# Design review: a nanobody against a phage family protein

The starting design was a 120-residue nanobody (VHH) that sat across a strand, a helix and a loop of its target, a phage family protein. Numbering is sequential along each chain shown and follows no antibody scheme.

Target sequence, possibly one domain of the protein: MNMATQSAARGDDETIEQEIQRKGKTAPRITPADIEAAVRSEWYFTAGEGVAGATGAFPFDGHPGSPLSLLTFCVLVLRNGFTVTGESACASPENFDAEIGRKIARQNAIAKIWPLEGYMLKQRLHDAA

Starting design: DVQLVESGGGLVQPGGSLRLSCAASGFTSGIYLMGWFRQAPGKEREFIGSIRVRTGKIFYAVSEKGRFTISRDNSKNTLYLQMNSLRPEDTAVYYCAALVLRDNYFKTYWGQGTLVTVSS

Here is the predicted structure of the unmutated complex.
């Protein structure tokens, strides 16, 4: 069902100001809430943890302070089954914090969703016209 | 919220044997892997071997040649390392590690280590 009825009333009876307000107020957009609603699940691991989980063996580069322990991955599964990843890397071992790494990795994954949702919205608007 | 405590280290003569223990305590549900590492003075930390908790499958480092045996007591959440035919080059701090699966993330825990010295 197409709910976009743009020309139901002709502007002969409307003021120019009312038409300007109407045009400026109703444009569809993607909001942060829409992005969060698109996420079905989220998963986290460091590179060292991923190698250990997949192989059953702890990598020698996966101990504290080693390179694999400083790289955090986030994988987001979207409601349509699409996946995006984000990463966070810490240059100095002293600055590593697992919770902060997960938050940054998530932000970087979320950033990849915005253009996908924007493209989908544009396609929906095009198809509805 | 998992604590790992190694024990059983000490001074041993070349050719001797030691058995190391690693007790896991705290919130231990979700332990996926447990393993042993060591770090000799001036060297990087070295993987020895690990056990997949659910299946009991054991993985040894490619460099390990059969002098060390890993086992685990499920009822006590305790990992063991049996070391035989010890040599001076086995002198190191031995560390226990656990990879724990939580709902949507892995977390790795390390013990503080136990010192093994192999010397006459």
């Amino acid at each position: 069902m197409n709910m976009a009825t743009q020309s139901a009333a002709r502007g002969d009876d409307e003021t120019i100001e009312q038409e300007i307000q109407r045009k400026g107020k109703t444009a569809p957009r993607i909001t942060p809430a829409d992005i969060e609603a698109a996420v079905r699940s989220e998963w986290y691991f460091t590179a060292g943890e991923g190698v250990a989980g997949a192989t059953g063996a702890f990598p020698f580069d996966g101990h504290p302070g080693s390179p694999l322990s400083l790289l955090t991955f986030c994988v987001l599964v979207l409601r349509n089954g699409f996946t995006v990843t984000g990463e966070s890397a810490c240059a100095s071992p002293e600055n590593f914090d697992a919770e902060i790494g997960r938050k940054i990795a998530r932000q970087n994954a979320i950033a990849k969703i915005w253009p996908l949702e924007g493209y989908m919205l544009k396609q929906r608007l095009h198809d509805a016209a | 919220d998992v604590q790992l405590v190694e024990s059983g280290g000490g001074l041993v003569q070349p050719g001797g044997s030691l058995r190391l223990s690693c007790a896991a305590s705290g919130f231990t549900s979700g332990i996926y892997l447990m393993g042993w590492f060591r770090q000799a003075p001036g060297k990087e930390r070295e993987f020895i071997g690990s056990i997949r908790v659910r299946t009991g499958k054991i993985f040894y480092a490619v460099s390990e040649k059969g002098r060390f045996t890993i086992s685990r007591d499920n009822s006590k959440n305790t990992l063991y390392l049996q070391m035989n035919s010890l040599r001076p080059e086995d002198t190191a701090v031995y560390y226990c590690a656990a990879l724990v699966l939580r709902d949507n993330y892995f977390k790795t825990y390390w013990g503080q280590g136990t010192l093994v010295t192999v010397s006459s």

The binder's CDR3 loop ran along the target strand from Glu42 to Phe45, and its Thr108 hydrogen-bonded to target Glu49 in the helix. Binder residues Leu33, Phe37, Phe47, Ser50, Ala97 and Leu99 gathered around Phe58 in the target loop.

All structures and outcomes here are a structural model's predictions, unverified by measurement. Each mutant was made from the best binder so far, called the template, and compared with it.

## 1. Leucine in place of Ser50

Ser50, in the binder's CDR2, hydrogen-bonded to the backbone of target Gly56 and lay against target Phe58. Judged against the template, leucine diminished predicted binding and was discarded. The mutant could not be placed on the target with confidence. Leucine has no hydroxyl to make that bond, and its bulk probably crowded the site.

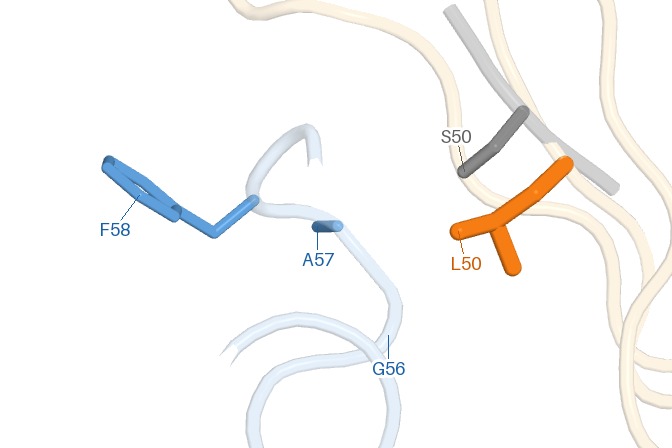
Leucine (orange) in place of binder Ser50 (gray), with target Gly56, Ala57 and Phe58 (blue). The close-ups each come from a single predicted structure, whose polar contacts are dashed; the description keeps to bonds found in a majority of the models.

## 2. Tyrosine in place of Ala97

The methyl group of binder Ala97, at the base of CDR3, touched target Phe58. The tyrosine mutant was predicted to bind worse and was dropped. No reliable complex emerged, plausibly because a large ring here would claim the space occupied by the target's phenylalanine.

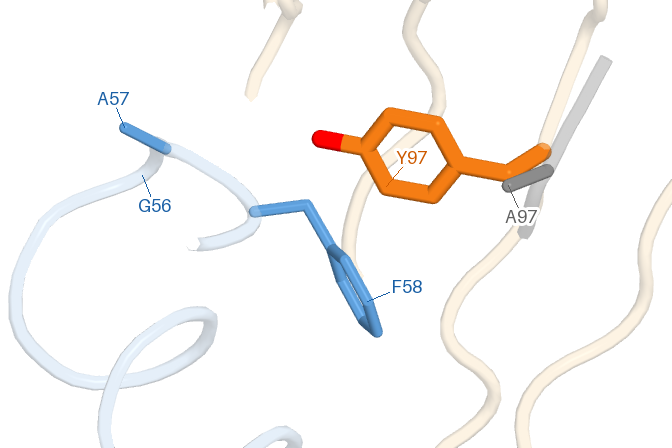
Tyrosine in place of binder Ala97, with target Gly56, Ala57 and Phe58.

## 3. Arginine in place of Leu33

Binder Leu33, in CDR1, rested against target Ala52, Gly56 and Phe58. With arginine, the modelled interface was less stable, so leucine stayed. The mutant's position on the target was uncertain. A long, charged side chain was probably costly to bury against this largely nonpolar patch.

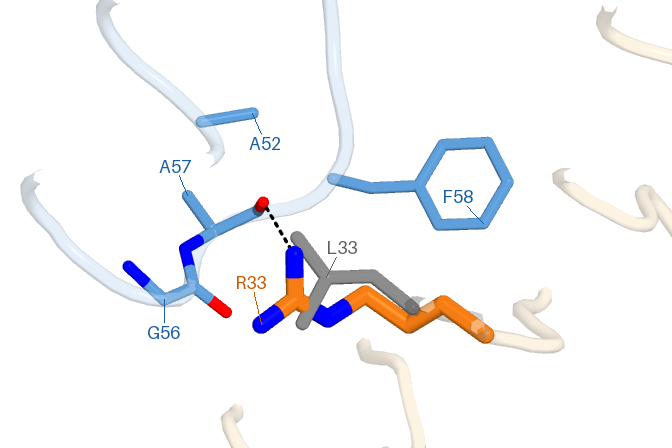
Arginine in place of binder Leu33, with target Ala52, Gly56, Ala57 and Phe58.

## 4. Histidine in place of Tyr105

Binder Tyr105, in CDR3, lay against Tyr44 of the target strand. The modelled complex suggested that histidine left binding about the same, and the template was retained. His105 touched target Tyr44 and Arg102. However, binder Phe106 lost its backbone bond to target Tyr44 and its contact with target Phe45, and the backbone of binder Thr108 let go of target Glu49. Gains and losses may have cancelled.

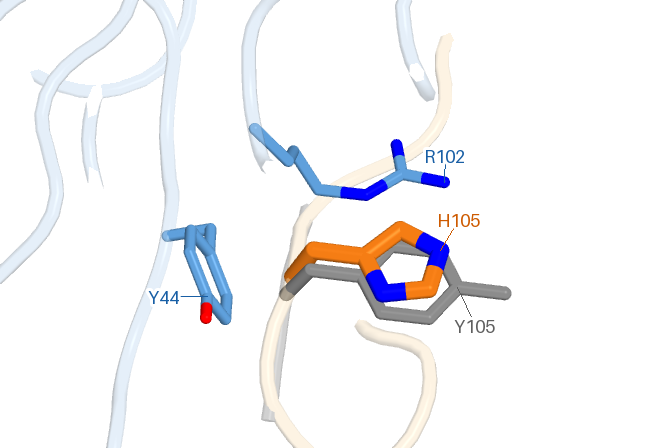
Histidine in place of binder Tyr105, with target Tyr44 and Arg102.

## 5. Serine in place of Lys107

Binder Lys107, in CDR3, only grazed target Glu49. Relative to the template, serine improved predicted binding and was carried forward. Ser107 was equally marginal to the interface, and binder Phe106 lost contact with target Phe45, so the contacts did not explain the gain. Removing a positive charge in the vicinity of target Arg102 may have helped.

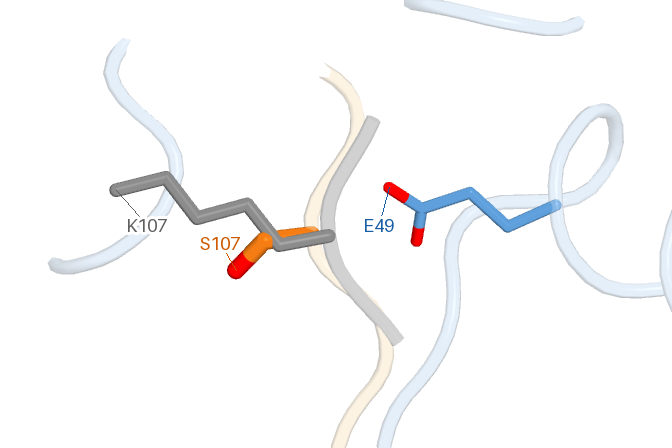
Serine in place of binder Lys107, with target Glu49.

## 6. Asparagine in place of Phe106

Binder Phe106 shared a backbone hydrogen bond with target Tyr44 and leaned on target Glu49. The asparagine mutant was dropped, with far worse predicted binding. It yielded no trustworthy binding geometry. Asparagine is polar and a poor strand former, so it may have unsettled the pairing between CDR3 and the target strand.

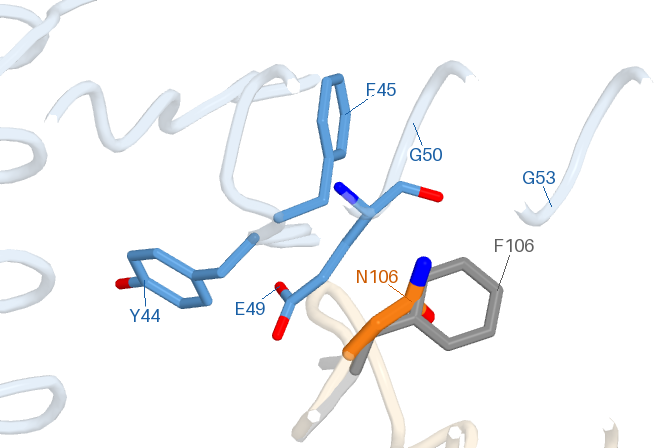
Asparagine in place of binder Phe106, overlaid on the template's pose, with target Tyr44, Phe45, Glu49, Gly50 and Gly53.

## 7. Isoleucine in place of Tyr105

Binder Tyr105 still rested on target Tyr44. After the mutation to isoleucine, the interface was predicted to be more stable, and Ile105 joined Ser107 in the template. Ile105 touched target Tyr44 and Arg102, binder Phe106 regained target Phe45, and binder Glu44 formed a hydrogen bond to target His63. Histidine had also reached target Arg102 without benefit, so a likelier explanation was that isoleucine, being beta-branched, favored the extended backbone needed for strand pairing.

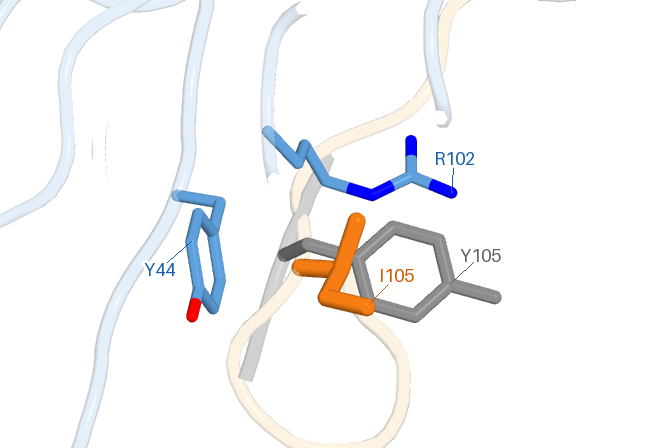
Isoleucine in place of binder Tyr105, with target Tyr44 and Arg102.

## 8. Arginine in place of Phe106

Binder Phe106 now contacted target Phe45 and Glu49 while keeping its backbone bond to target Tyr44. The modelled complex suggested that arginine loosened binding greatly, and it was rejected. Arg106 kept those contacts, although binder Glu44 lost its bond to target His63. This hardly accounted for so large a drop. Partly burying a charge may have cost more than the nearby target glutamate could repay.

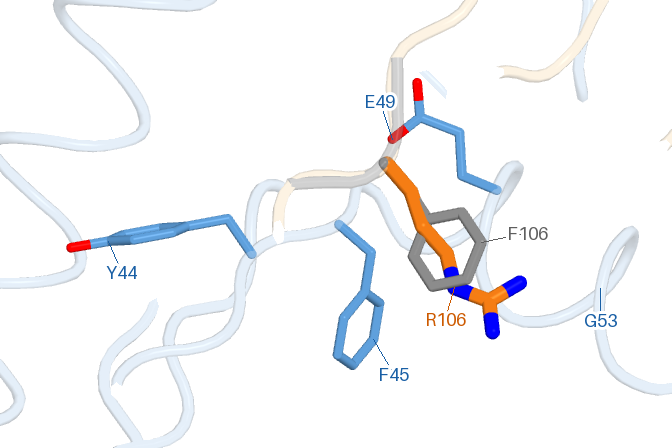
Arginine in place of binder Phe106, with target Tyr44, Phe45, Glu49 and Gly53.

## 9. Glutamine in place of Leu33 and lysine in place of Ser107

Binder Leu33 touched target Ala52, Gly56 and Phe58, while binder Ser107 brushed target Glu49. Judged against the template, the pair diminished predicted binding, and neither was kept. Gln33 hydrogen-bonded to the backbones of target Ala52 and Gly56 and still met target Phe58. Lys107 sat near the like charge of target Arg102, and the bond from binder Glu44 to target His63 disappeared. Lysine had already fared worse than serine, so glutamine's own effect remained unknown.

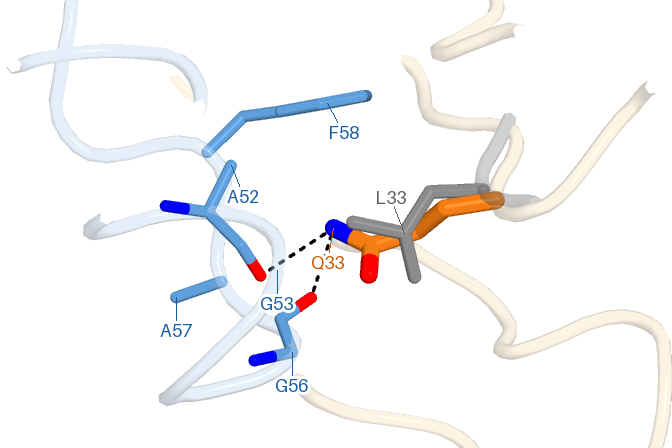
Glutamine in place of binder Leu33, with target Ala52, Gly53, Gly56, Ala57 and Phe58.

## 10. Histidine in place of Phe59 and serine in place of Asn104

Binder Phe59, in CDR2, covered target Thr55 and Gly56. Binder Asn104 hydrogen-bonded to the backbone of target Glu42, lay on target Trp43 and paired backbones with target Tyr44. This double mutant was expected to bind worse and was set aside. His59 touched target Ala57 instead, Ser104 lost the bond to target Glu42, and binder Glu44 released target His63. Either mutation, or both, could have been responsible.

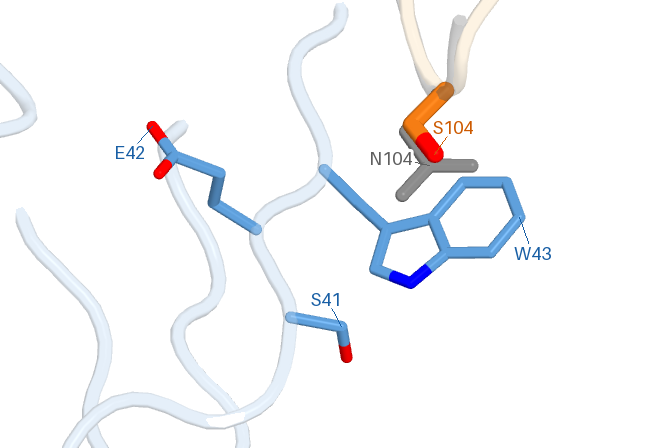
Serine in place of binder Asn104, with target Ser41, Glu42 and Trp43.

## 11. Methionine in place of Leu99 and leucine in place of Asn104

Binder Leu99 contacted target Glu49, Ala52 and Phe58, and binder Asn104 held the target strand. The computed interface was far less stable after these mutations, and the template stood. No dependable arrangement of the chains was found. Leucine cannot make asparagine's side-chain hydrogen bond, which offered one explanation, but this mutant alone could not separate the two changes.

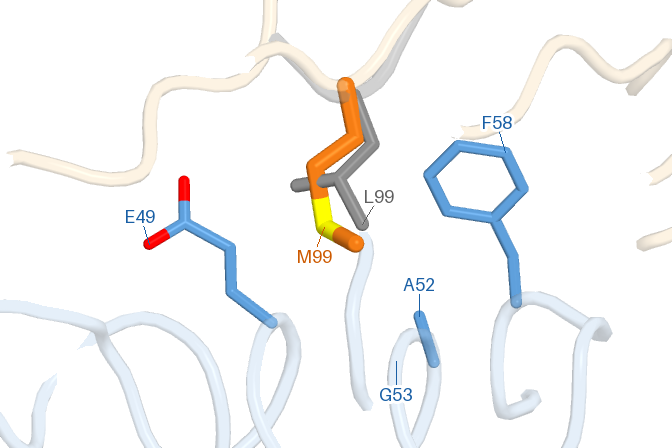
Methionine in place of binder Leu99, with target Glu49, Ala52, Gly53 and Phe58.

## 12. Threonine in place of Asn104

Binder Asn104 engaged target Glu42, Trp43 and Tyr44. Modelling suggested that threonine loosened binding sharply, so asparagine remained. Thr104 made the same kinds of contact with those residues, and only the bond between binder Glu44 and target His63 was lost. The contacts left the size of the effect unexplained, though asparagine's shape or backbone preferences may have suited this point in the loop better.

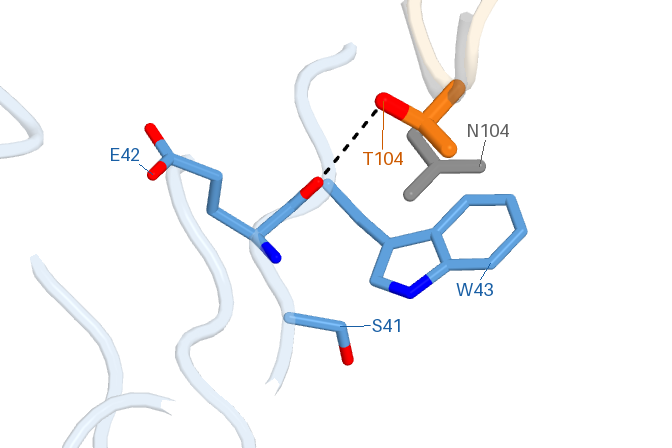
Threonine in place of binder Asn104, with target Ser41, Glu42 and Trp43.

## 13. Serine in place of Asn104 and tyrosine in place of Ile105

Binder Asn104 lay along the target strand, beside binder Ile105 on target Tyr44 and Arg102. Compared with the template, the mutations greatly diminished predicted binding and were not adopted. Ser104 kept only its backbone bond to target Tyr44, while Tyr105 touched the same residues as isoleucine. Both probably contributed, since serine gave up contacts and tyrosine had already proved less favorable than isoleucine.

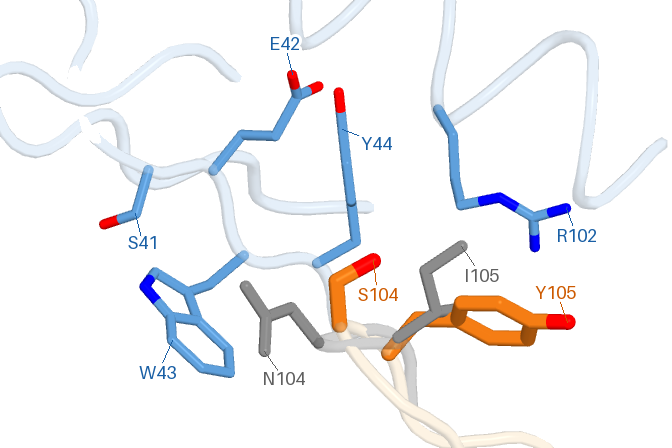
Serine in place of binder Asn104 and tyrosine in place of binder Ile105, with target Ser41, Glu42, Trp43, Tyr44 and Arg102.

## 14. Methionine in place of Leu99

Binder Leu99 sat among target Glu49, Ala52 and Phe58. The methionine mutant showed no clear gain or loss in predicted binding, and leucine stayed. Met99, also hydrophobic, kept the same partners, which pointed to Leu104 as the main problem in mutant 11. The bond from binder Glu44 to target His63 vanished here too, suggesting that it mattered little.

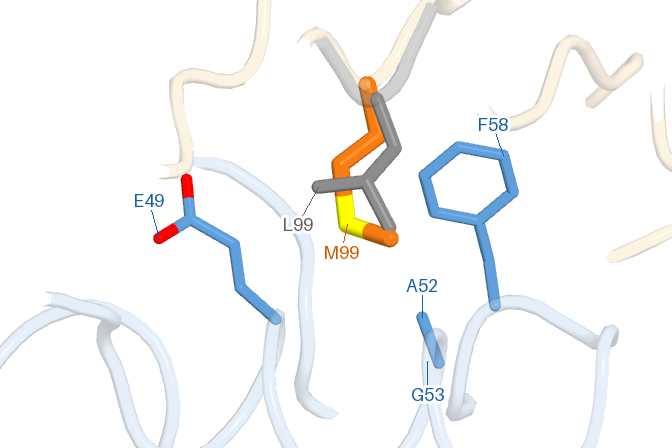
Methionine in place of binder Leu99, with target Glu49, Ala52, Gly53 and Phe58.

## 15. Isoleucine in place of Leu99 and alanine in place of Phe106

Both binder residues touched target Glu49, with Leu99 also reaching target Ala52 and Phe58, and Phe106 target Tyr44 and Phe45. The interface was predicted to be more stable afterward, and both mutations entered the template. Ile99 kept target Glu49 and Phe58 but left target Ala52, while Ala106 preserved phenylalanine's contacts. Binder Arg52 gained a hydrogen bond to the backbone of target Ala54. The ring at position 106 was thus dispensable in this setting, and the pair may have let the target helix settle differently against the binder.

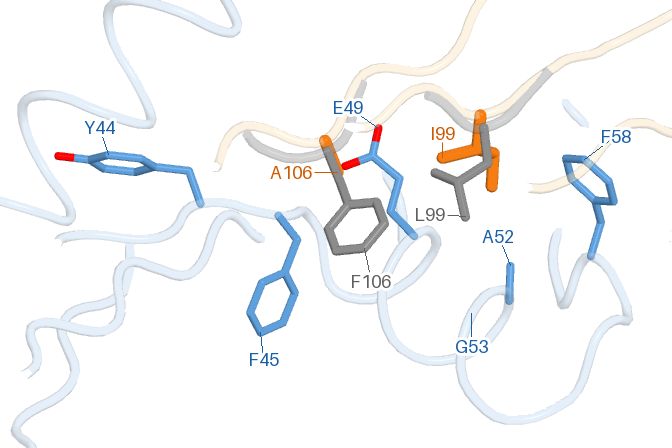
Isoleucine in place of binder Leu99 and alanine in place of binder Phe106, with target Tyr44, Phe45, Glu49, Ala52, Gly53 and Phe58.

## 16. Leucine in place of Ile99

Binder Ile99 pressed against target Glu49 and Phe58. The modelled complex suggested that restoring leucine loosened binding, so isoleucine was kept. Leu99 touched target Glu49 and Ala52 but missed target Phe58. Binder Arg52 lost its bond to target Ala54, and binder Trp110 its contact with target Gly62. Isoleucine therefore mattered alongside Ala106, perhaps because its branching fitted better between the target's helix and loop.

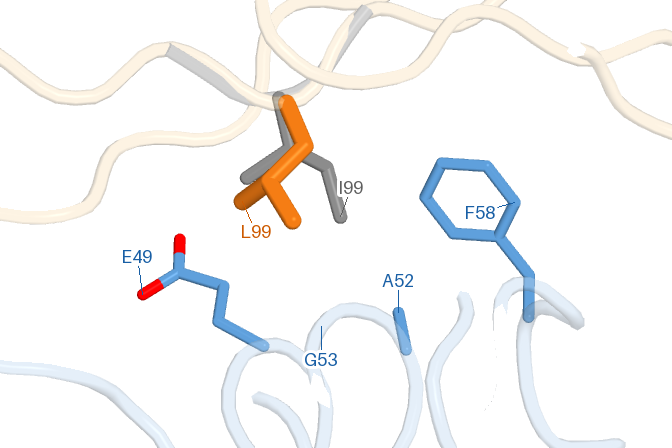
Leucine in place of binder Ile99, with target Glu49, Ala52, Gly53 and Phe58.

## 17. Leucine in place of Tyr32

Binder Tyr32, in CDR1, had initially hydrogen-bonded to the backbone of target Gly53, but by now only skimmed target Glu49 and Gly53. Judged against the template, leucine made essentially no difference to predicted binding and was not taken up. Leu32 had no consistent contact with the target, as might be expected of a position at the rim.

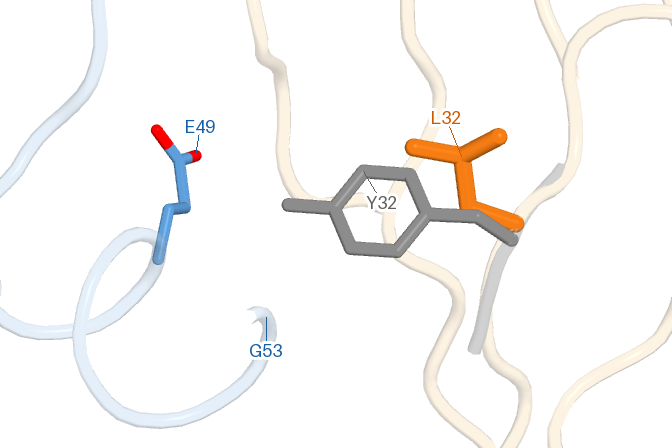
Leucine in place of binder Tyr32, with target Glu49 and Gly53.

## The final design and what the target wants

The best design was mutant 15, which differed from the start by Ile99, Ile105, Ala106 and Ser107, all in CDR3. It was predicted to bind far better than the starting design, and its interface was modelled with confidence.

Final design: DVQLVESGGGLVQPGGSLRLSCAASGFTSGIYLMGWFRQAPGKEREFIGSIRVRTGKIFYAVSEKGRFTISRDNSKNTLYLQMNSLRPEDTAVYYCAAIVLRDNIASTYWGQGTLVTVSS

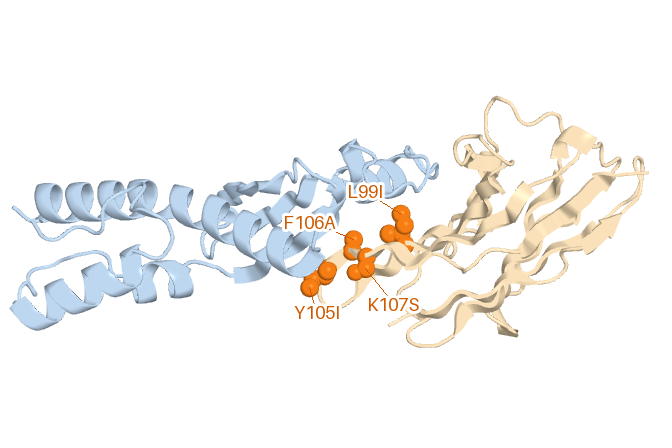
The final complex, with the target pale blue, the binder pale orange and side chains that differ from the start as orange spheres.

The predictions favored a snug, mostly nonpolar pocket for target Phe58, built from binder Leu33, Phe37, Phe47, Ser50, Ala97 and Ile99. Binder positions 50 and 97 did better small, with serine also bonding to the target backbone. Position 99 accepted several medium-sized hydrophobic residues, with isoleucine preferred over leucine when Ala106 was present.

They also favored backbone pairing of binder positions 104 and 106 with target Tyr44. This stretch did best with asparagine at 104, beta-branched isoleucine at 105, a nonpolar residue at 106 and small, neutral serine at 107. Binder Thr108 bonded to target Glu49, and binder Arg52 to the backbone of the target helix, though neither was varied.

The predictions argued against bulk at binder positions 50 and 97, positive charge at 33, 106 or 107, and asparagine at 106. Every mutant that replaced binder Asn104 also fell behind, even when that residue's contacts appeared intact.